# A nanobody against an arsenate reductase-like glutaredoxin family protein

The target is an arsenate reductase-like glutaredoxin family protein from Cytophagales.

Target sequence: MLSEGEFLFIYNSNQLEDKRARGYAITIDKLKINEIDIHKDHLTPKQIAEIADILDVSIGDLYREGSRSAYEQFTDEELIKVLAQDASKMRTPIVLSKEASFFVGSSFELIKEKLETYEIQEEHANKSER

Starting nanobody, numbered sequentially along the chain: QVQLQESGGGLVQAGGSLRLSCAASGRTKNLQNVGWFRQAPGKEREFVAAVEWLGPSTYYADSVKGRFTISRDNAKNTVFLQMNSLKPEDTAVYYCAGSNSEELSDNEEDYSYWGKGTQVTVSS

Co-folded model of the target and the binder:
Amino acid sequence: MLSEGEFLFIYNSNQLEDKRARGYAITIDKLKINEIDIHKDHLTPKQIAEIADILDVSIGDLYREGSRSAYEQFTDEELIKVLAQDASKMRTPIVLSKEASFFVGSSFELIKEKLETYEIQEEHANKSER
Amino acid sequence: QVQLQESGGGLVQAGGSLRLSCAASGRTKNLQNVGWFRQAPGKEREFVAAVEWLGPSTYYADSVKGRFTISRDNAKNTVFLQMNSLKPEDTAVYYCAGSNSEELSDNEEDYSYWGKGTQVTVSS
Repeated sequence: MLSEGEFLFIYNSNQLEDKRARGYAITIDKLKINEIDIHKDHLTPKQIAEIADILDVSIGDLYREGSRSAYEQFTDEELIKVLAQDASKMRTPIVLSKEASFFVGSSFELIKEKLETYEIQEEHANKSER
Repeated sequence: QVQLQESGGGLVQAGGSLRLSCAASGRTKNLQNVGWFRQAPGKEREFVAAVEWLGPSTYYADSVKGRFTISRDNAKNTVFLQMNSLKPEDTAVYYCAGSNSEELSDNEEDYSYWGKGTQVTVSS
């Protein structure tokens, strides 16, 4: 799913806050940011499992709403199936990368700051290797 | 997985101080925030304070503002909760929690990783 130096921005274009967050993310000229719009292209069960593994969270943590206890009674397979069938239930936006992966918060200016911070760290590491 | 281990709990008289520590280990590169929650006997777990893992921002529950200070030492992968002017109503099990969401949150549902807790008892 991920190549070194690439960022994957997963969002739902049917969600206003996701579109606003995307608007801030795409202003960063020097990062290679690939996008997945889960409204247009539903995630496969394999992709959902990979996202949870990369984020290092449970499948239940990928759900937009509900308490963690609400998901304890279901298997990962059952939870994944629902997310694959209904993109609106998935917590988005998500940033995935080899460096760090995280859920995007409601402060849209923070997503730009976070991505630029990783760009600076990546440039510093590359220079240090020379 | 991220593992969180609390320490520093104990028995203290009202007006006293304690410092809690939360050591993070494992796959911490995705960690965005660390917070403290507490649960008194017979009560719901409640938010205490949170701090950005790699930034300066902090957030406190109103009941602890001015008395508690959250901080971190990234070289040690450790977050601290300095608790001053302790009151009997601060008696609780204190839990360290970690979140992979970039926004500071007082909602326990936003936290994916939890320690086992450390007991703080404030006697009058």

Every structure and effect described here comes from prediction, and none was measured.

## Design 1: Position 111

The first mutation takes the nanobody's tyrosine 111 to threonine. This CDR3 residue hydrogen-bonds through its backbone to the target's Arg68.

The change is predicted to weaken binding greatly, and the starting design remains the template. No reliable complex emerges. Threonine has the same backbone atoms, so the contact alone does not explain the loss; the ring may help shape the loop.

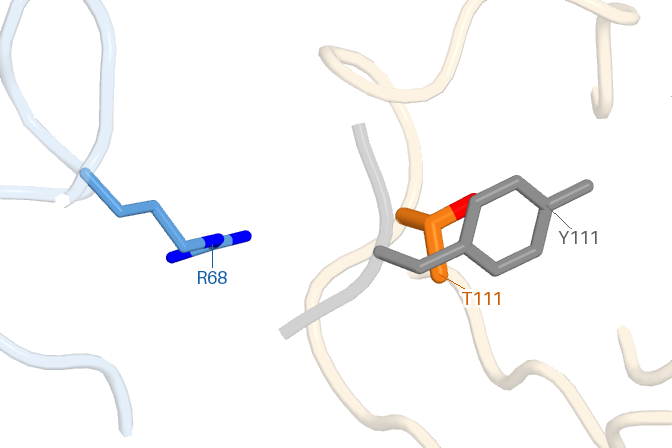
Tyrosine 111 to threonine near target Arg68, with the old side chain gray, the new one orange and target residues blue. The close-ups each come from a single predicted structure, whose polar contacts are dashed; only those that persist from model to model count as bonds in the text.

## Design 2: Position 30

In CDR1, asparagine 30 goes to serine. The asparagine hydrogen-bonds to the backbone of target Ile54, Leu55 and Ser101, and rests against that serine.

Affinity is expected to be sharply reduced, so the template is unchanged. The nanobody's placement becomes uncertain. An amide can donate and accept hydrogen bonds in several directions, and serine's shorter hydroxyl probably cannot bridge the same groups.

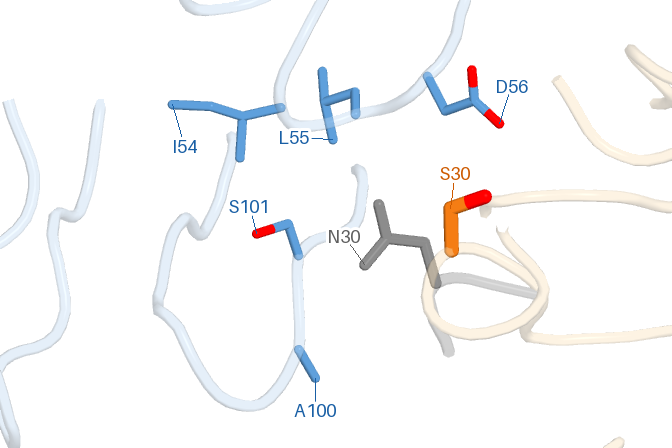
Asparagine 30 to serine, with target Ile54, Leu55, Asp56, Ala100 and Ser101.

## Design 3: Position 29

The neighboring lysine 29 goes to leucine. Lysine hydrogen-bonds to the backbone of target Lys98 and lies along Glu99.

This design is predicted to bind much worse and is set aside. It has no well-defined docking position. Leucine offers neither a hydrogen-bond donor nor a positive charge, both of which plausibly suit this acidic loop.

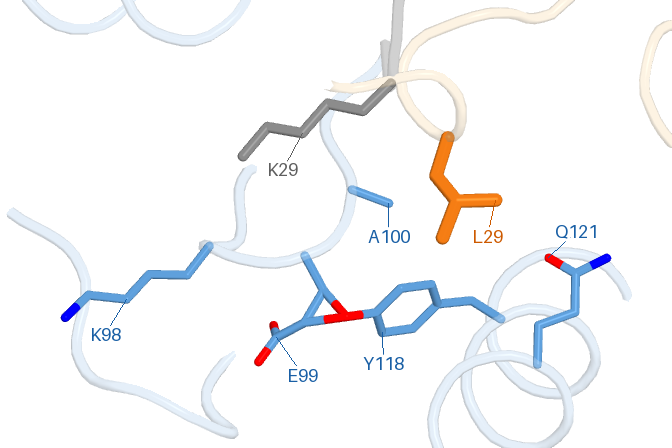
Lysine 29 to leucine near target Lys98, Glu99 and Ala100.

## Design 4: Position 100

CDR3 asparagine 100 goes to arginine. The asparagine hydrogen-bonds to the backbone of target Leu55, while its main chain pairs with that of target Phe103.

A large reduction in affinity is expected, and the template stands. The model cannot settle on a bound arrangement. Arginine may be too long for a place where the two backbones meet.

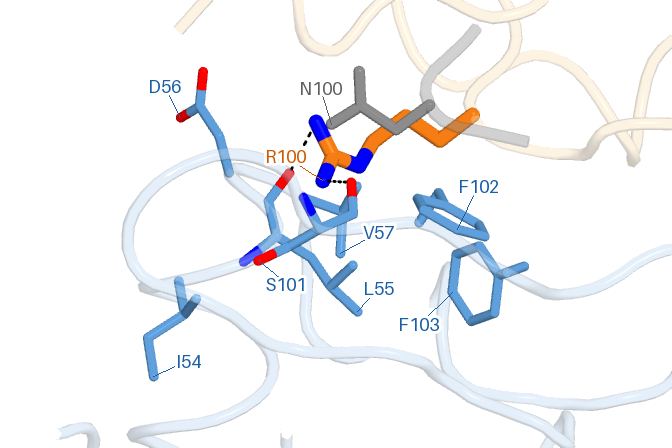
Asparagine 100 to arginine among target Leu55, Val57, Phe102 and Phe103.

## Design 5: Positions 29 and 112

Two mutations come together: lysine 29 to arginine and, in CDR3, serine 112 to histidine. The lysine touches target Lys98 and Glu99, and the serine hydrogen-bonds to target Asp61.

The pair is predicted to strengthen binding, and this design becomes the template. Arg29 preserves the lysine's contacts, while His112 trades the hydrogen bond for packing against target Val57, Asp61 and Phe103. Elsewhere, nanobody Gln32 reaches target Tyr118 and nanobody Glu109 forms a salt bridge with target Arg68. The ring's broader coverage may help, but neither mutation is tested alone.

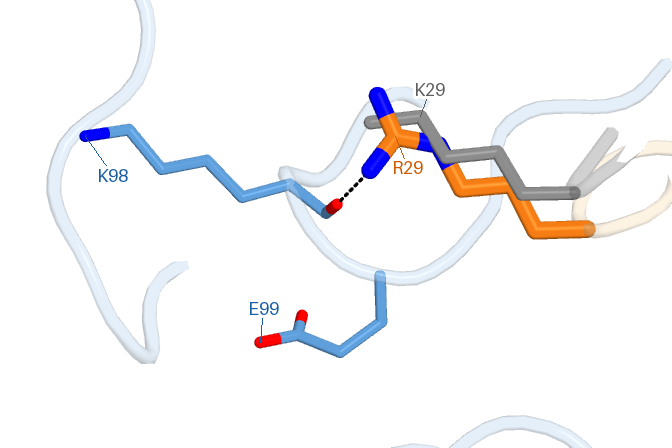
Lysine 29 to arginine beside target Lys98 and Glu99.

## Design 6: Position 32

CDR1 glutamine 32 goes to tyrosine. Glutamine sits against target Phe102 and hydrogen-bonds to Lys114 and Tyr118.

Predicted binding is far weaker, and design 5 remains the template. No trustworthy interface forms. A rigid ring probably fits poorly where a slim, flexible amide reaches between these side chains.

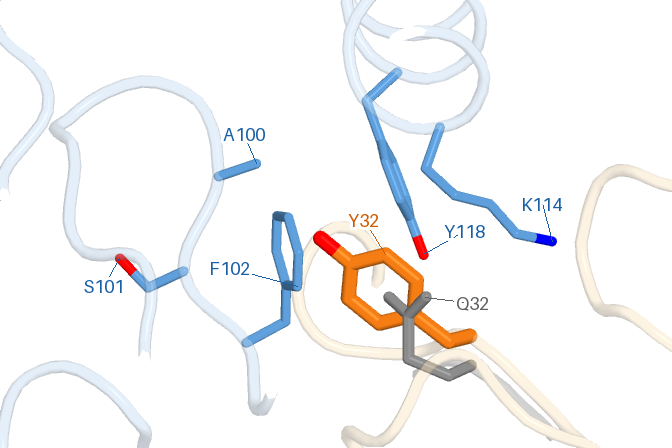
Glutamine 32 to tyrosine near target Phe102, Lys114 and Tyr118.

## Design 7: Positions 30 and 110

This design takes asparagine 30 to histidine and CDR3 aspartate 110 to glutamine. The former bonds to the backbone of target Ile54, Leu55 and Ser101; the latter forms a salt bridge with target Arg91.

Together they are expected to reduce affinity, and neither is kept. His30 holds on to target Ile54 and Ser101 and adds packing with Ala100, but loses Leu55. Gln110 makes only a neutral hydrogen bond to Arg91. Either loss could be responsible.

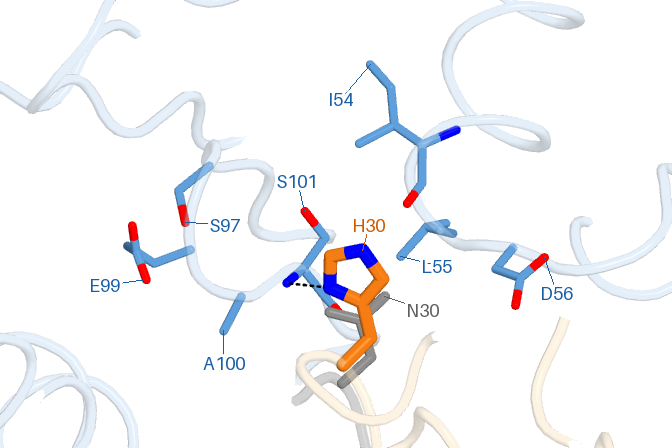
Asparagine 30 to histidine, with target Ile54, Leu55, Ala100 and Ser101.

## Design 8: Positions 102 and 112

In CDR3, glutamate 102 goes to arginine and histidine 112 to asparagine. The glutamate lies against target Phe102, Val104 and Lys114 and hydrogen-bonds to the backbone of Phe103 and Gly105. The histidine covers target Val57, Asp61 and Phe103.

The combination is predicted to weaken binding severely and is discarded. The model finds no convincing complex. Arginine could be repelled by target Lys114, and asparagine offers less packing surface, but their effects cannot be separated.

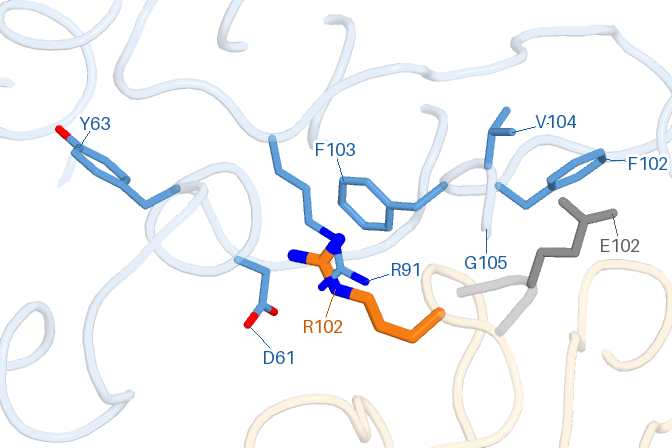
Glutamate 102 to arginine, laid onto the template's pose, with target Arg91, Phe102, Phe103 and Val104.

## Design 9: Position 54

CDR2 leucine 54, which leans on target Tyr118, goes to arginine.

The mutation is expected to enhance affinity and enters the template. Arg54 only grazes Tyr118, so direct contacts do not explain the gain. A charged side chain may simply suit a partly exposed position.

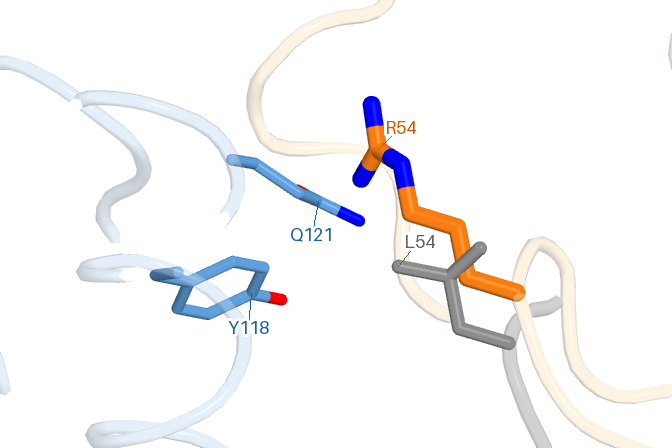
Leucine 54 to arginine near target Tyr118 and Gln121.

## Design 10: Position 102

Glutamate 102 now goes to isoleucine. It has been resting on target Phe102, Val104 and Lys114, with hydrogen bonds to the backbone of Phe103 and Gly105.

This design is predicted to bind better and takes over as the template. Ile102 loses the Gly105 bond but keeps the main-chain pairing and extends its packing to target Ser107, Leu110 and Ile111. This largely hydrophobic patch between strand and helix probably prefers hydrocarbon to a carboxylate. Target Lys114 also gains a salt bridge with nanobody Glu52, although nanobody Glu109 loses its bonds to target Arg68.

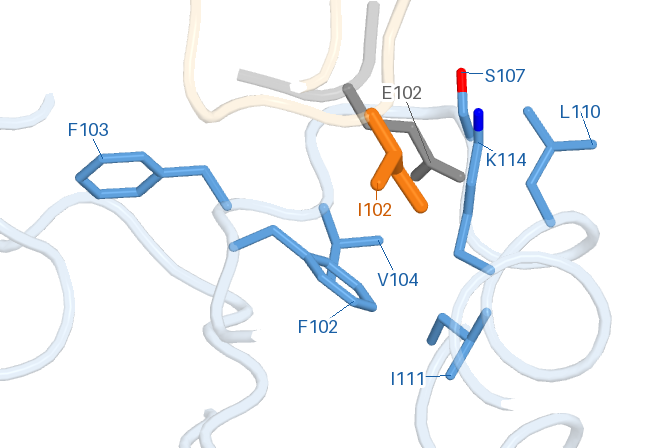
Glutamate 102 to isoleucine among target Phe102, Val104, Leu110, Ile111 and Lys114.

## Design 11: Position 27

CDR1 arginine 27, which forms a salt bridge with target Asp56, goes to tyrosine.

Predicted affinity is essentially unchanged, and the template keeps arginine. Tyr27 lies against Asp56, which gains a hydrogen bond from nanobody Tyr113. The salt bridge appears dispensable, perhaps because these contacts compensate.

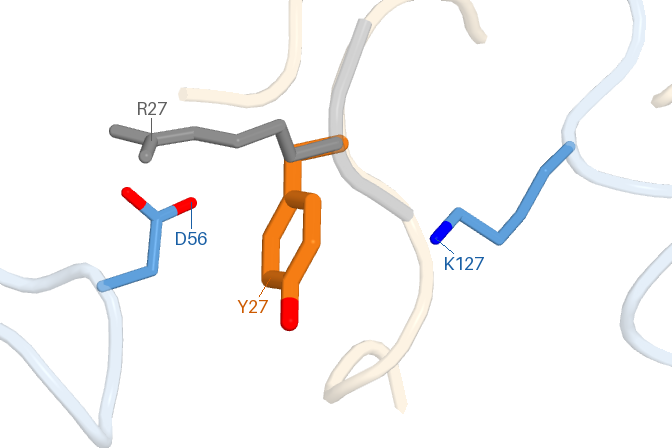
Arginine 27 to tyrosine, with target Asp56 and Lys127.

## Design 12: Positions 101 and 113

In CDR3, serine 101 goes to isoleucine and tyrosine 113 to isoleucine. The serine touches target Phe103, and the tyrosine hydrogen-bonds to the backbone of target Asp56.

The design is predicted to bind far worse and is not carried forward. Ile101 still meets Phe103, but Ile113 makes no lasting contact with the target. Losing the tyrosine's bond is a plausible cause, though branching at position 101 could also disturb the loop.

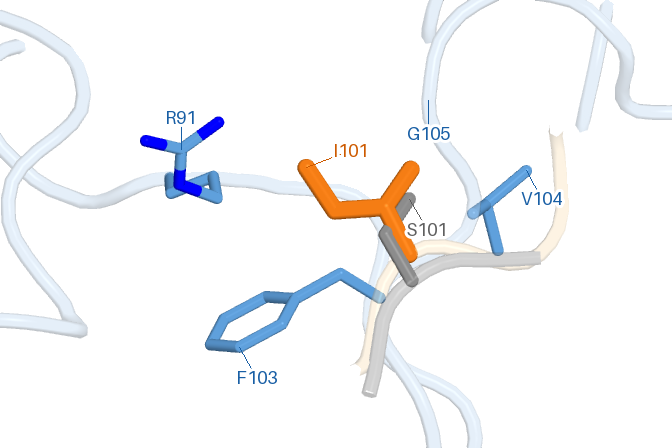
Serine 101 to isoleucine near target Arg91, Phe103, Val104 and Gly105.

## Design 13: Position 29

Arginine 29 goes to leucine. In the template it hydrogen-bonds to the backbone of target Lys98 and Glu99, and through its own backbone to target Tyr118.

Affinity is expected to fall steeply, so arginine stays. The nanobody shifts, Leu29 settles against target Ala100, Thr117 and Tyr118, and nanobody Asn30 loses its bonds to target Ile54 and Leu55. Together with design 3, this suggests that a long, basic side chain holds CDR1 in place.

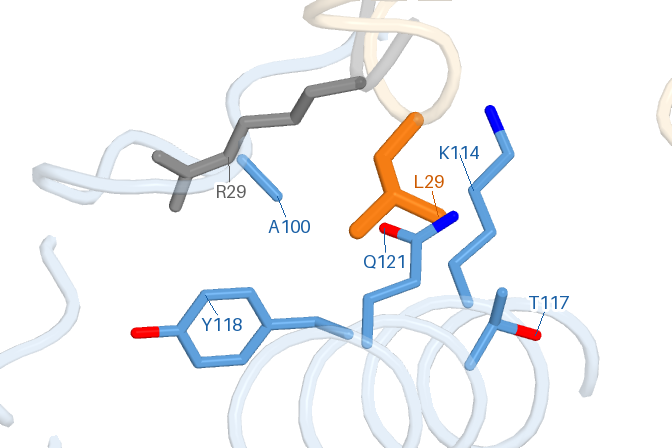
Arginine 29 to leucine, with the old binder laid onto the new pose near target Ala100, Thr117 and Tyr118.

## Design 14: Position 31

CDR1 leucine 31, which only brushes target Tyr118, goes to isoleucine.

The swap is predicted to weaken binding, leaving the template as it is. Ile31 is equally peripheral, while nanobody Gln1 loses its backbone bond to target Asp56. Local contacts offer no explanation; branching nearer the backbone may alter the loop's shape.

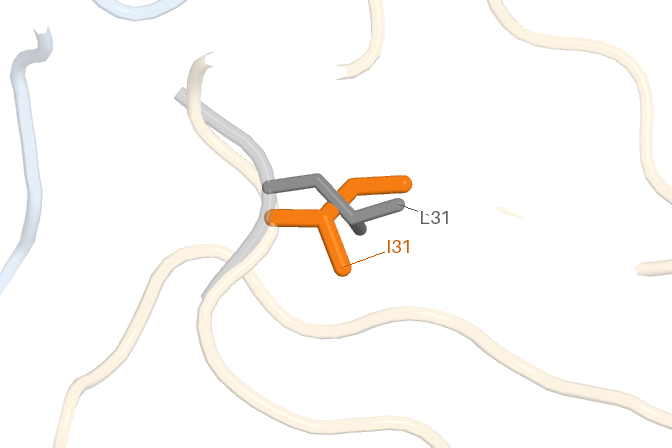
Leucine 31 to isoleucine, with no target residue close enough to draw.

## Design 15: Positions 101 and 103

In CDR3, serine 101 goes to tyrosine and glutamate 103 to aspartate. The serine touches target Phe103, and the glutamate hydrogen-bonds to the backbone and side chain of target Ser106.

Enhanced affinity is expected, and both mutations join the template. Tyr101 spreads across target Arg91, Phe103, Val104 and Gly105. Asp103 lies against target Gly105 and Ser107 and bonds to the backbone and side chains of Ser106 and Ser107. The ring may cover the strand better, and the shorter acid may fit the serine loop more closely, but their separate contributions are unknown.

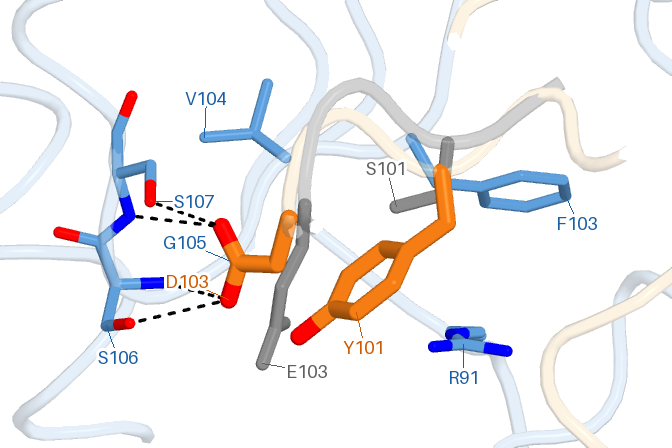
Serine 101 to tyrosine and glutamate 103 to aspartate, with target Arg91 and Phe103 through Ser107.

## The resulting nanobody

Design 15 is the best overall and is predicted to bind far better than the starting nanobody, with a confidently modelled interface. It carries the mutations to Arg29, Arg54, Tyr101, Ile102, Asp103 and His112.

Final sequence: QVQLQESGGGLVQAGGSLRLSCAASGRTRNLQNVGWFRQAPGKEREFVAAVEWRGPSTYYADSVKGRFTISRDNAKNTVFLQMNSLKPEDTAVYYCAGSNYIDLSDNEEDYHYWGKGTQVTVSS

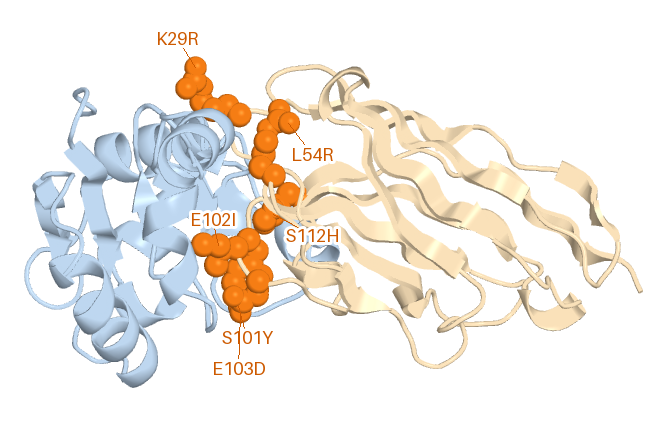
The final complex, with the target pale blue, the nanobody pale orange and the mutated side chains as orange spheres.

## What this target wants

The predictions favor a CDR3 that pairs its backbone with the target strand at Phe103, with compact asparagine at nanobody position 100 and hydrophobic isoleucine at 102 facing target Phe102, Val104, Leu110 and Ile111. They also favor rings at nanobody positions 101 and 112 and a short acid at 103 for the target's serine loop, although each was tested only alongside another mutation. Nanobody Asp110, opposite target Arg91, and Tyr113, at the Asp56 backbone, seem worth keeping, with the same caution.

In CDR1, the predictions favor a long, basic residue at 29 and amides at 30 and 32. Position 27 accepts arginine or tyrosine, and arginine is preferred to leucine at 54 in CDR2. They argue against leucine at 29, serine at 30, bulky replacements at 32 or 100, and β-branched ones at 31 or 111, where side chains seem to matter despite making little direct contact.